Designing a minibinder against a DUF1934 protein

The target was a DUF1934 domain-containing protein from Bacillota, or possibly one domain of it: MSDKKGISMRIKVLGQQFDSDNNKIDEIQLITDATIKNENGLFIIDYTESSENANDNVTTRLRVTEKKLIMTKLSMVSSTLEFEVDNKYHSIYSTIYGDFKMIISTMEYNYNLNKDGVGDIYLKYMVNLGDGEPYSNALQISLYE

The starting design was a helical minibinder of 91 residues: MKKYTAQEIVEDLALLYLLYIQYTIPPKAYVKSVVKILEENGIKVSEKFTKDLIKLFKKFLKEHQKDPKKGRKEFKKILKKLVKENEEEVQ

Predicted structure:
């Protein structure tokens, strides 16, 4: 019945976008502090994007196994995305202005984390936002001291 | 019937982008969805507005990481100018 505290680390999240010829056309990066727990091969990684107003903070939890990555973002609105090869994940986000439909199709999932959670995770996936055209994307997550 | 301004829609959807989806979806793709929502709310959008909005979202992400309060304030200021220019262009 004990709560294990996570190990403190740095996390780098790099999102990349590609055109139909597989050329990189955009990227965005976040580097911040994270905590990592390893529960029998389930890595639980938490990080927060801080702001001056604590109510605007967003906490992201990654649940990582050999098979898939589950990303949950917690703020005033919460969401969950699943990345698993050969699986389509559906999500709908409703706003007072209209809905976003999101379909994620994961093409590649690789991770190389040691027992402390240090290493890299790589995702290649397609996102469809309901505009009829899917967008090809990569997400690279690096955990380090 | 409720009517929403372009300023209101874009400000709220930019905050949603920042908090929710910024690293999984690029600014260009998200802005195209924002434009679609603007049009569904009866707001005409020029091609120039779309291009300028993509640039603004990219700038916003970088500046918000450095200084969230200043980033949001500058975003609102620049957006107001873009909305006015769009209204004049699509008359």
């Amino acid at each position: 019945m004990s709560d294990k505290k996570g190990i403190s680390m740095r996390i780098k999240v790099l999102g990349q976008q590609f055109d139909s010829d597989n050329n990189k056309i955009d990227e965005i990066q976040l580097i911040t502090d994270a905590t990592i727990k390893n529960e029998n091969g389930l890595f639980i990684i938490d990080y927060t994007e801080s702001s001056e107003n604590a109510n605007d903070n967003v906490t992201t939890r990654l649940r990582v196994t050999e098979k898939k990555l589950i990303m949950t973002k917690l703020s005033m609105v919460s969401s969950t995305l699943e990345f698993e090869v050969d699986n389509k994940y559906h999500s709908i986000y409703s706003t007072i202005y209209g809905d976003f439909k999101m379909i994620i199709s994961t093409m590649e999932y690789n991770y190389n984390l040691n027992k402390d959670g240090v290493g890299d995770i790589y995702l290649k996936y397609m996102v469809n936002l309901g505009d009829g055209e899917p967008y090809s994307n990569a997400l690279q997550i690096s955990l380090y001291e | 019937m409720k009517k929403y301004t372009a300023q209101e829609i874009v400000e709220d959807l930019a905050l949603l982008y920042l908090l929710y989806i910024q690293y999984t979806i690029p600014p260009k793709a998200y802005v195209k969805s924002v434009v679609k929502i603007l049009e569904e709310n009866g707001i005409k959008v020029s091609e120039k507005f779309t291009k300028d909005l993509i640039k603004l979202f990219k700038k916003f992400l970088k500046e918000h990481q450095k200084d969230p309060k200043k980033g949001r304030k500058e975003f609102k200021k620049i957006l107001k100018k873009l909305v006015k220019e769009n209204e004049e262009e699509v008359q």

The site lay across the target's strands and neighboring loops. Binder residues 22 to 26, a loop following the first helix, rested on the strands, near hydrophobic target residues such as Val13, Ile28 and Met102 and the charged Glu49. The binder's first two helices met the target's Tyr97 and Phe100, while its third and fourth reached the region around target Asp26, Gln29 and Ser51. Every structure and outcome here was computed by judging modelled interfaces, and nothing was measured.

Trial 1. When Tyr20Gln and Tyr23Glu were introduced together, the prediction was tighter binding. Tyr20, in the first helix, had leaned on target Val77; glutamine hydrogen-bonded to that residue's backbone and to Ser75 and Ser79. Tyr23 had packed against target Val13 and residues 28 to 30 and hydrogen-bonded to Glu49. Glutamate kept Val13, hydrogen-bonded to Tyr47 and formed a salt bridge with Lys73, though it sat near the like-charged Glu49. The new polar pairings plausibly outweighed that repulsion, but neither swap could be credited alone. The pair became the running best.

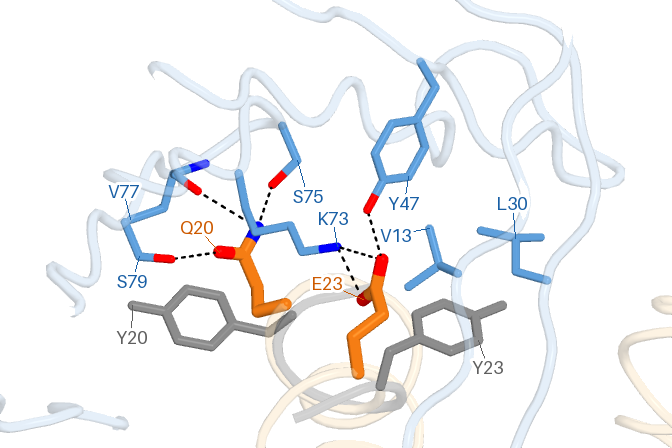
Tyr23Glu and Tyr20Gln near target Tyr47, Lys73, Ser75 and Ser79, with old side chains gray, new ones orange and target residues blue. These views use one predicted model apiece and draw its polar contacts as dashes; the discussion ignores those that don't recur across predictions.

Trial 2. The variant carrying Glu23Asp and Lys36Glu was predicted to bind less tightly than the running best. Aspartate retained the links to target Tyr47 and Lys73 but lost the packing on Val13, perhaps because it is one carbon shorter. Position 36, in the second helix, only grazed the target with either side chain, although glutamate brought a negative charge toward target Asp131. Either swap could have been responsible.

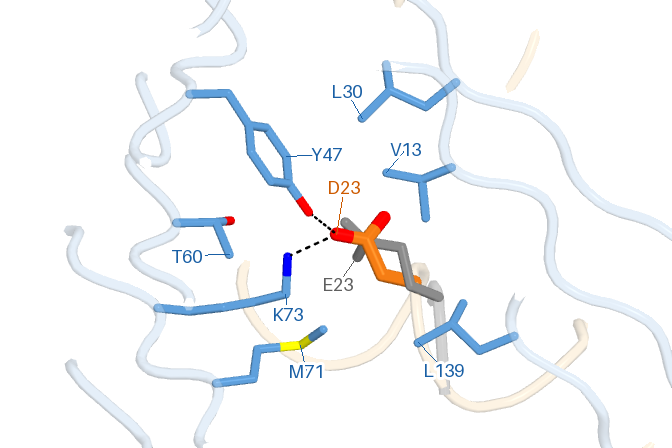
Glu23Asp beside target Val13, Tyr47 and Lys73.

Trial 3. Benchmarked against the running best, Tyr4Asn with Leu16His ranked far lower for predicted binding. Tyr4, near the binder's N-terminus, had covered target Ile96 and Tyr97, whereas asparagine reached only Tyr97. Leu16 had made little contact, and histidine gained packing and hydrogen bonds with target Tyr93. Binder Asn41 also lost its hydrogen bond to the backbone of Tyr97. Loosening around that loop may have cost more than the histidine supplied.

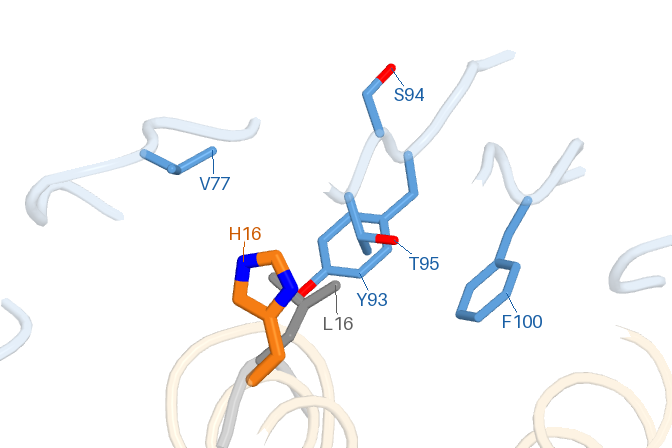
Leu16His near target Tyr93, Thr95 and Phe100.

Trial 4. The takeaway for Gln22Asp with Lys28Leu was that predicted binding deteriorated. In the binder's loop, Gln22 had packed on target Ile28; aspartate gave this up and placed a negative charge near Glu49. Leucine at 28, in the second helix, found target Tyr135, where lysine had made no lasting contact. Repulsion was a likely cause, particularly with binder Glu23 already near Glu49, but the swaps were not separated.

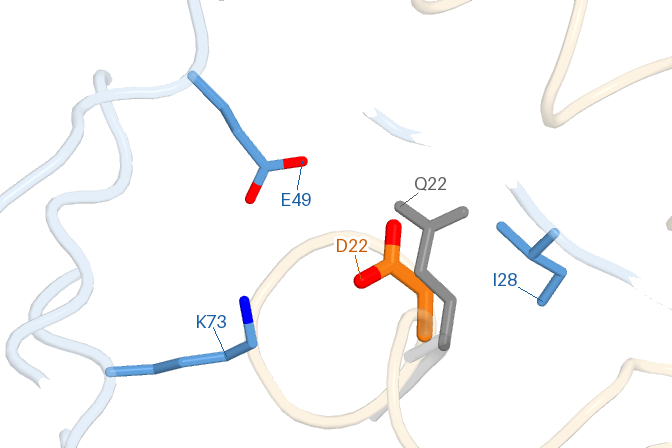
Gln22Asp beside target Ile28, Glu49 and Lys73.

Trial 5. When Ile37Lys was introduced, predicted binding stayed about the same. Isoleucine, in the second helix, had packed on target Tyr97 and Phe100. Lysine lay along Gly98, Asp99 and Phe100 and hydrogen-bonded to the backbone of Asp99. Its long carbon chain and polar tip apparently made an even trade, and the swap was not kept.

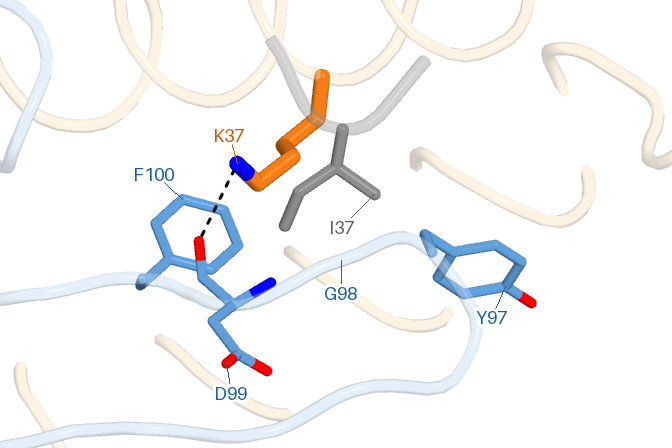
Ile37Lys alongside target Tyr97, Gly98, Asp99 and Phe100.

Trial 6. The Leu19Val variant was predicted to hold the target less tightly than the running best. Both side chains packed on target Val58 from the first helix, but binder Gln22 lost its contact with target Ile28. Valine branches close to the backbone and suits helices poorly, so it may have disturbed the adjoining loop.

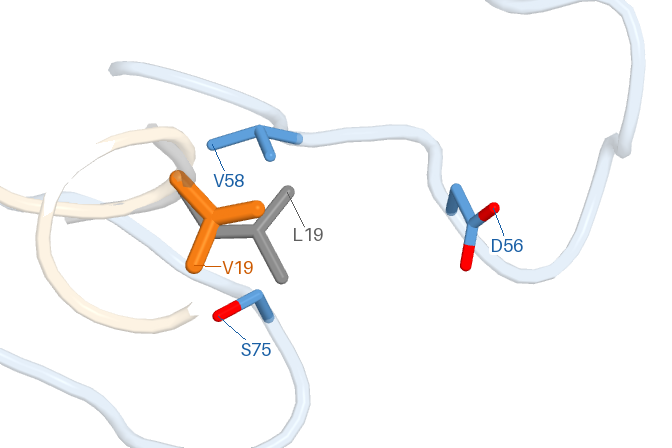
Leu19Val near target Asp56, Val58 and Ser75.

Trial 7. Set against the running best, Glu23Ala with Asn41Leu ranked lower for predicted binding. Alanine could not reproduce glutamate's bonds to target Tyr47 and Lys73 and scarcely reached the strands. At 41, in the second helix, leucine packed on target Tyr97 in place of asparagine's hydrogen bond to its backbone. Both swaps removed polar links, so either could explain the decline.

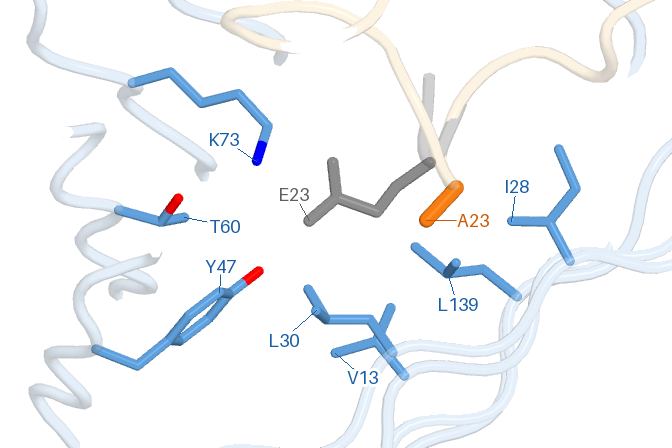
Glu23Ala near target Val13, Tyr47 and Lys73.

Trial 8. For Lys28Val with Asn41Ser, the modelled result was that binding deteriorated. Valine gained packing on target Tyr135, but the shorter serine lost the backbone hydrogen bond to target Tyr97 and hardly touched it. Binder Ile21 also left target Tyr93. Alongside trial 7, this suggested that Asn41 was useful, though it was never changed alone.

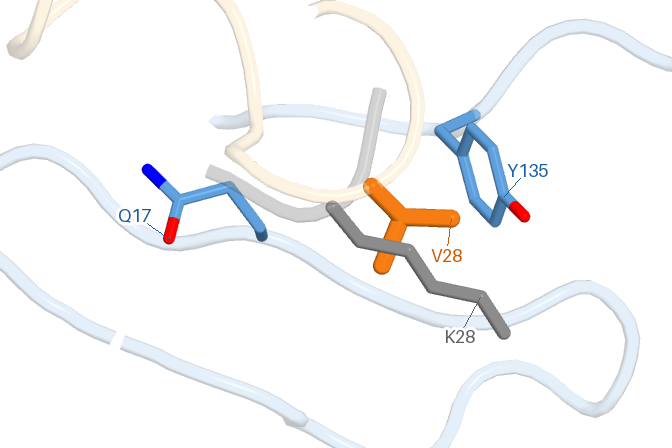
Lys28Val beside target Gln17 and Tyr135.

Trial 9. Introducing Tyr4Glu and Asp12Leu gave much looser predicted binding. Glutamate at 4 touched target Tyr97 but no longer Ile96. Leucine at 12, in the first helix, still packed on Tyr97 but could not make aspartate's hydrogen bond to it. As in trial 3, a large drop accompanied the loss of Tyr4, hinting that this target loop wanted aromatic cover as well as polar partners.

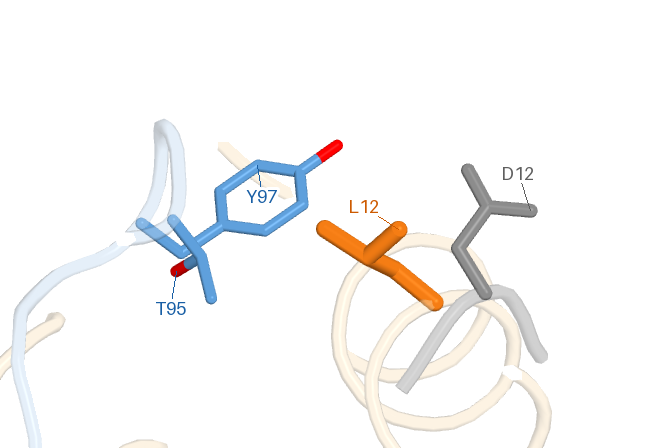
Asp12Leu beside target Thr95 and Tyr97.

Trial 10. The Leu19Asn variant was predicted to bind more tightly than the running best. Asparagine packed on target Val58, just as leucine and valine had, so the local contacts did not explain the result. Elsewhere, binder Gln20 gained target Tyr93, Thr24 gained Met102 and Pro68 gained Ser50, which might reflect a small shift in how the binder sat. This became the running best.

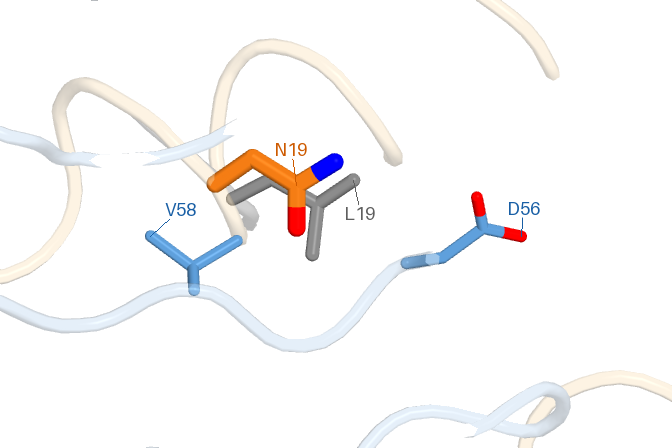
Leu19Asn near target Asp56 and Val58.

Trial 11. Compared with the running best, Glu23His with Pro26Tyr ranked far lower for predicted binding. Histidine packed on target Ile28 and used its backbone to hydrogen-bond to Tyr125, but the Val13, Tyr47 and Lys73 contacts vanished. Pro26 had touched target Gln16, Gln17, Asp26 and Glu27; tyrosine kept only Gln17. Losing both the charge pair and proline's rigidity may have unsettled the binder's loop.

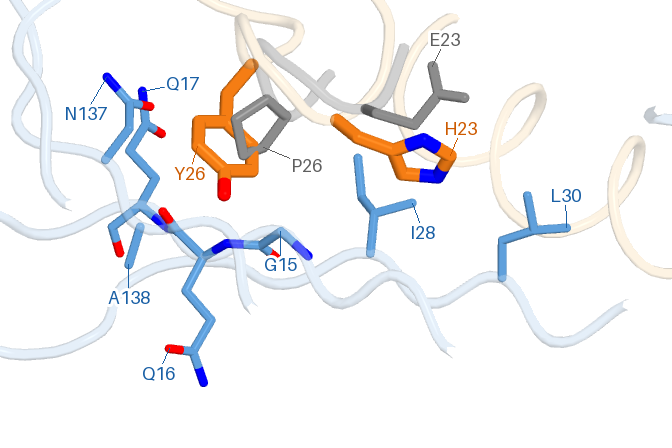
Glu23His and Pro26Tyr near target Gln16, Gln17, Ile28 and Leu30.

Trial 12. The takeaway for Gln20Phe was a decline in predicted binding. Glutamine had hydrogen-bonded to target Ser79 and packed on Tyr93, whereas phenylalanine merely rested on Ser79. Binder Ile21 lost target Tyr93 and Phe100, though Leu13 gained Tyr97 and Phe100. This single swap suggested that a ring was a poor substitute for a hydrogen-bonding amide here.

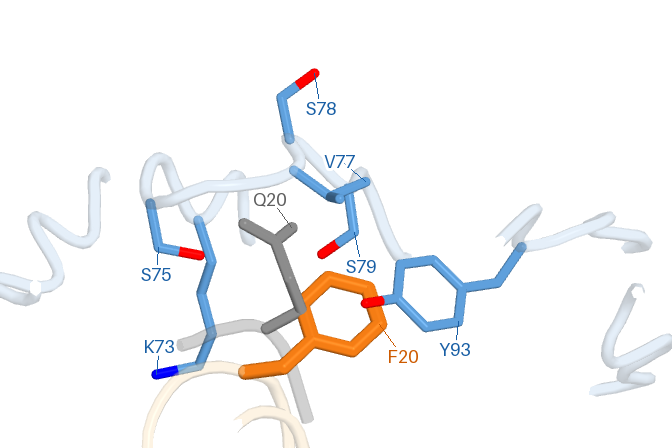
Gln20Phe near target Val77, Ser79 and Tyr93.

Trial 13. With Glu23Phe and Arg72Lys introduced, the prediction was much looser binding. Phenylalanine packed on target Ile28, Gln29 and Leu30, much as the starting tyrosine had, and gave up the bonds to Tyr47 and Lys73. In the fourth helix, Arg72 had formed a salt bridge with target Glu52, but lysine made no stable contact despite its equal charge. Both lost charge pairs could have contributed.

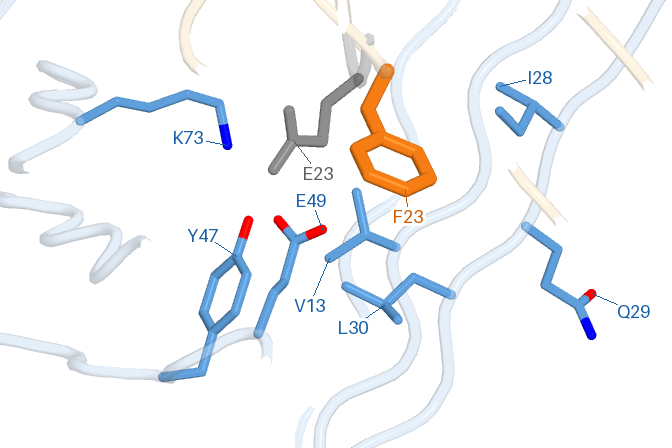
Glu23Phe among target Ile28, Gln29, Leu30, Tyr47 and Lys73.

Trial 14. The variant combining Gln20Phe with Lys32Tyr was predicted to bind far less tightly than the running best. This time phenylalanine spread over target Val77, Ser78, Ser79 and Tyr93, again without the hydrogen bond. Position 32, in the second helix, only brushed target Tyr135 before and after. The contacts did not explain why the drop exceeded that of trial 12.

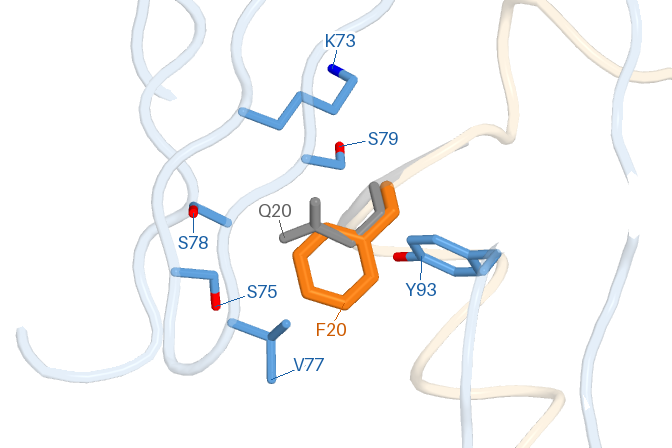
Gln20Phe beside target Val77, Ser78, Ser79 and Tyr93.

Trial 15. Benchmarked against the running best, Gln20Leu ranked lower for predicted binding. Leucine packed on target Val77, Ser79 and Tyr93 but had no polar group to offer Ser79, and binder Ile21 again lost target Tyr93 and Phe100. Because leucine is close to glutamine in size, polarity seemed to matter here beyond bulk alone.

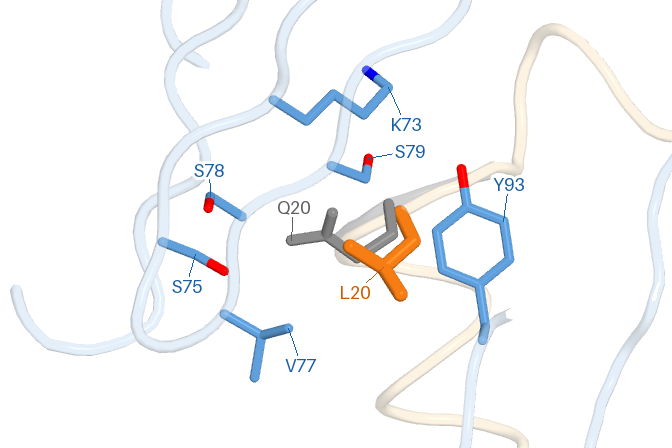
Gln20Leu near target Val77, Ser79 and Tyr93.

Trial 16. For Gln20Val with Gln22Asn, predicted binding deteriorated sharply. Valine packed on target Tyr93 but could hydrogen-bond to Ser79 only through its backbone. Gln22 had packed on target Ile28 and hydrogen-bonded to Glu49, and the shorter asparagine hardly reached either. Both positions may have needed glutamine's reach, though their shares of the loss were unknown.

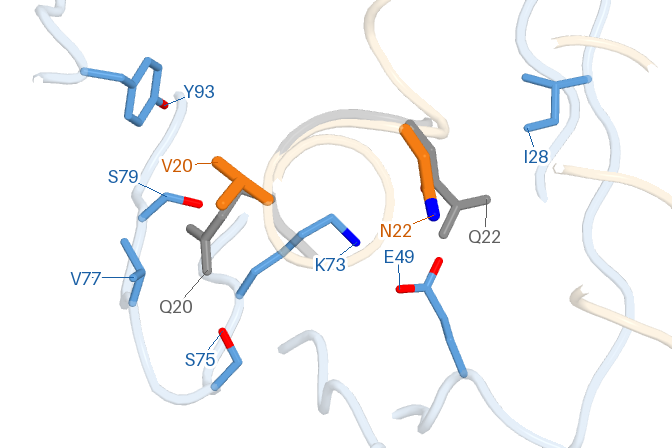
Gln20Val and Gln22Asn near target Ile28, Glu49, Ser79 and Tyr93.

Trial 17. When Ile21Phe and His64Tyr were introduced, the prediction was tighter binding. In the first helix, Ile21 had packed on target Tyr93 and Phe100; phenylalanine packed on Tyr93 and Met102, while binder Leu13 gained target Thr95, Tyr97 and Phe100. In the third helix, His64 had only skimmed target Ser50 and Ser51, whereas tyrosine packed on Ser51 and Glu52 and hydrogen-bonded to the backbone of Glu52. Either larger ring may have improved the fit, and both were kept.

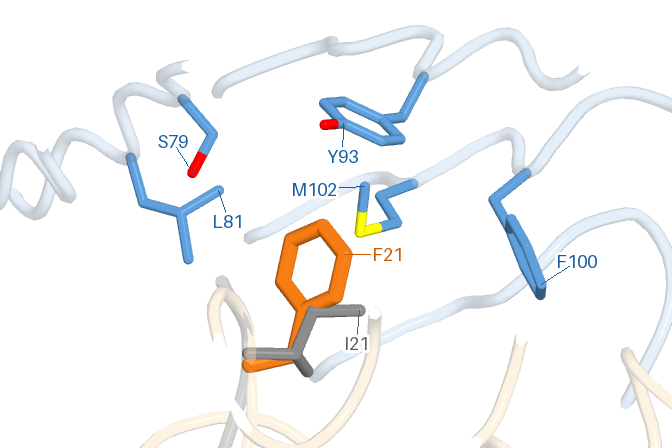
Ile21Phe near target Leu81, Tyr93, Phe100 and Met102.

The overall best design carried Leu19Asn, Tyr20Gln, Ile21Phe, Tyr23Glu and His64Tyr. Its interface was modelled with confidence, and its predicted binding was far better than that of the start: MKKYTAQEIVEDLALLYLNQFQETIPPKAYVKSVVKILEENGIKVSEKFTKDLIKLFKKFLKEYQKDPKKGRKEFKKILKKLVKENEEEVQ

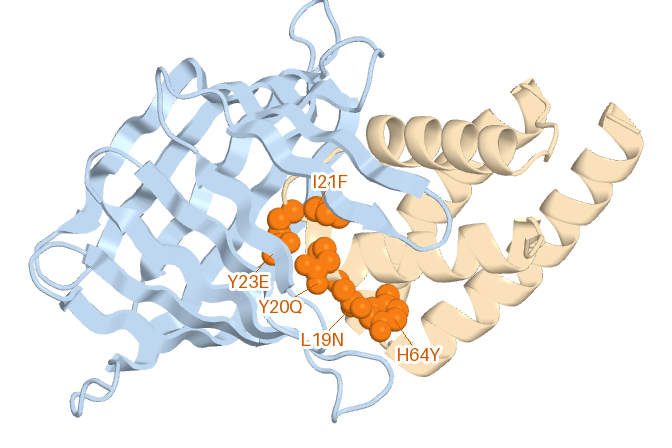
The whole final complex, with the target pale blue, the binder pale orange and side chains that differ from the start as orange spheres.

Against this target, the predictions favored polar side chains with enough reach at the center of the interface. These were binder Gln20 for target Ser79, Gln22 for Glu49, and Glu23 for Tyr47 and Lys73. Asparagine was preferred to leucine or valine at 19, for reasons that remained unclear.

Around that center, the favored design covered the target's hydrophobic surface, with binder Phe21 on Tyr93 and Met102, and Thr24, Ile25 and Pro26 on the strands. Target Tyr97 was held by packing from Tyr4 and hydrogen bonds from Asp12 and Asn41, while Tyr64 and Arg72 engaged target Glu52. Position 37 tolerated either isoleucine or lysine.

The predictions most clearly disfavored hydrophobic side chains at 20 and valine at 19. Less certainly, since these came in pairs of swaps, they argued against shortening Gln22 or making it acidic, replacing Glu23 with a shorter or aromatic residue, and giving up Tyr4, Asp12, Pro26, Asn41 or Arg72.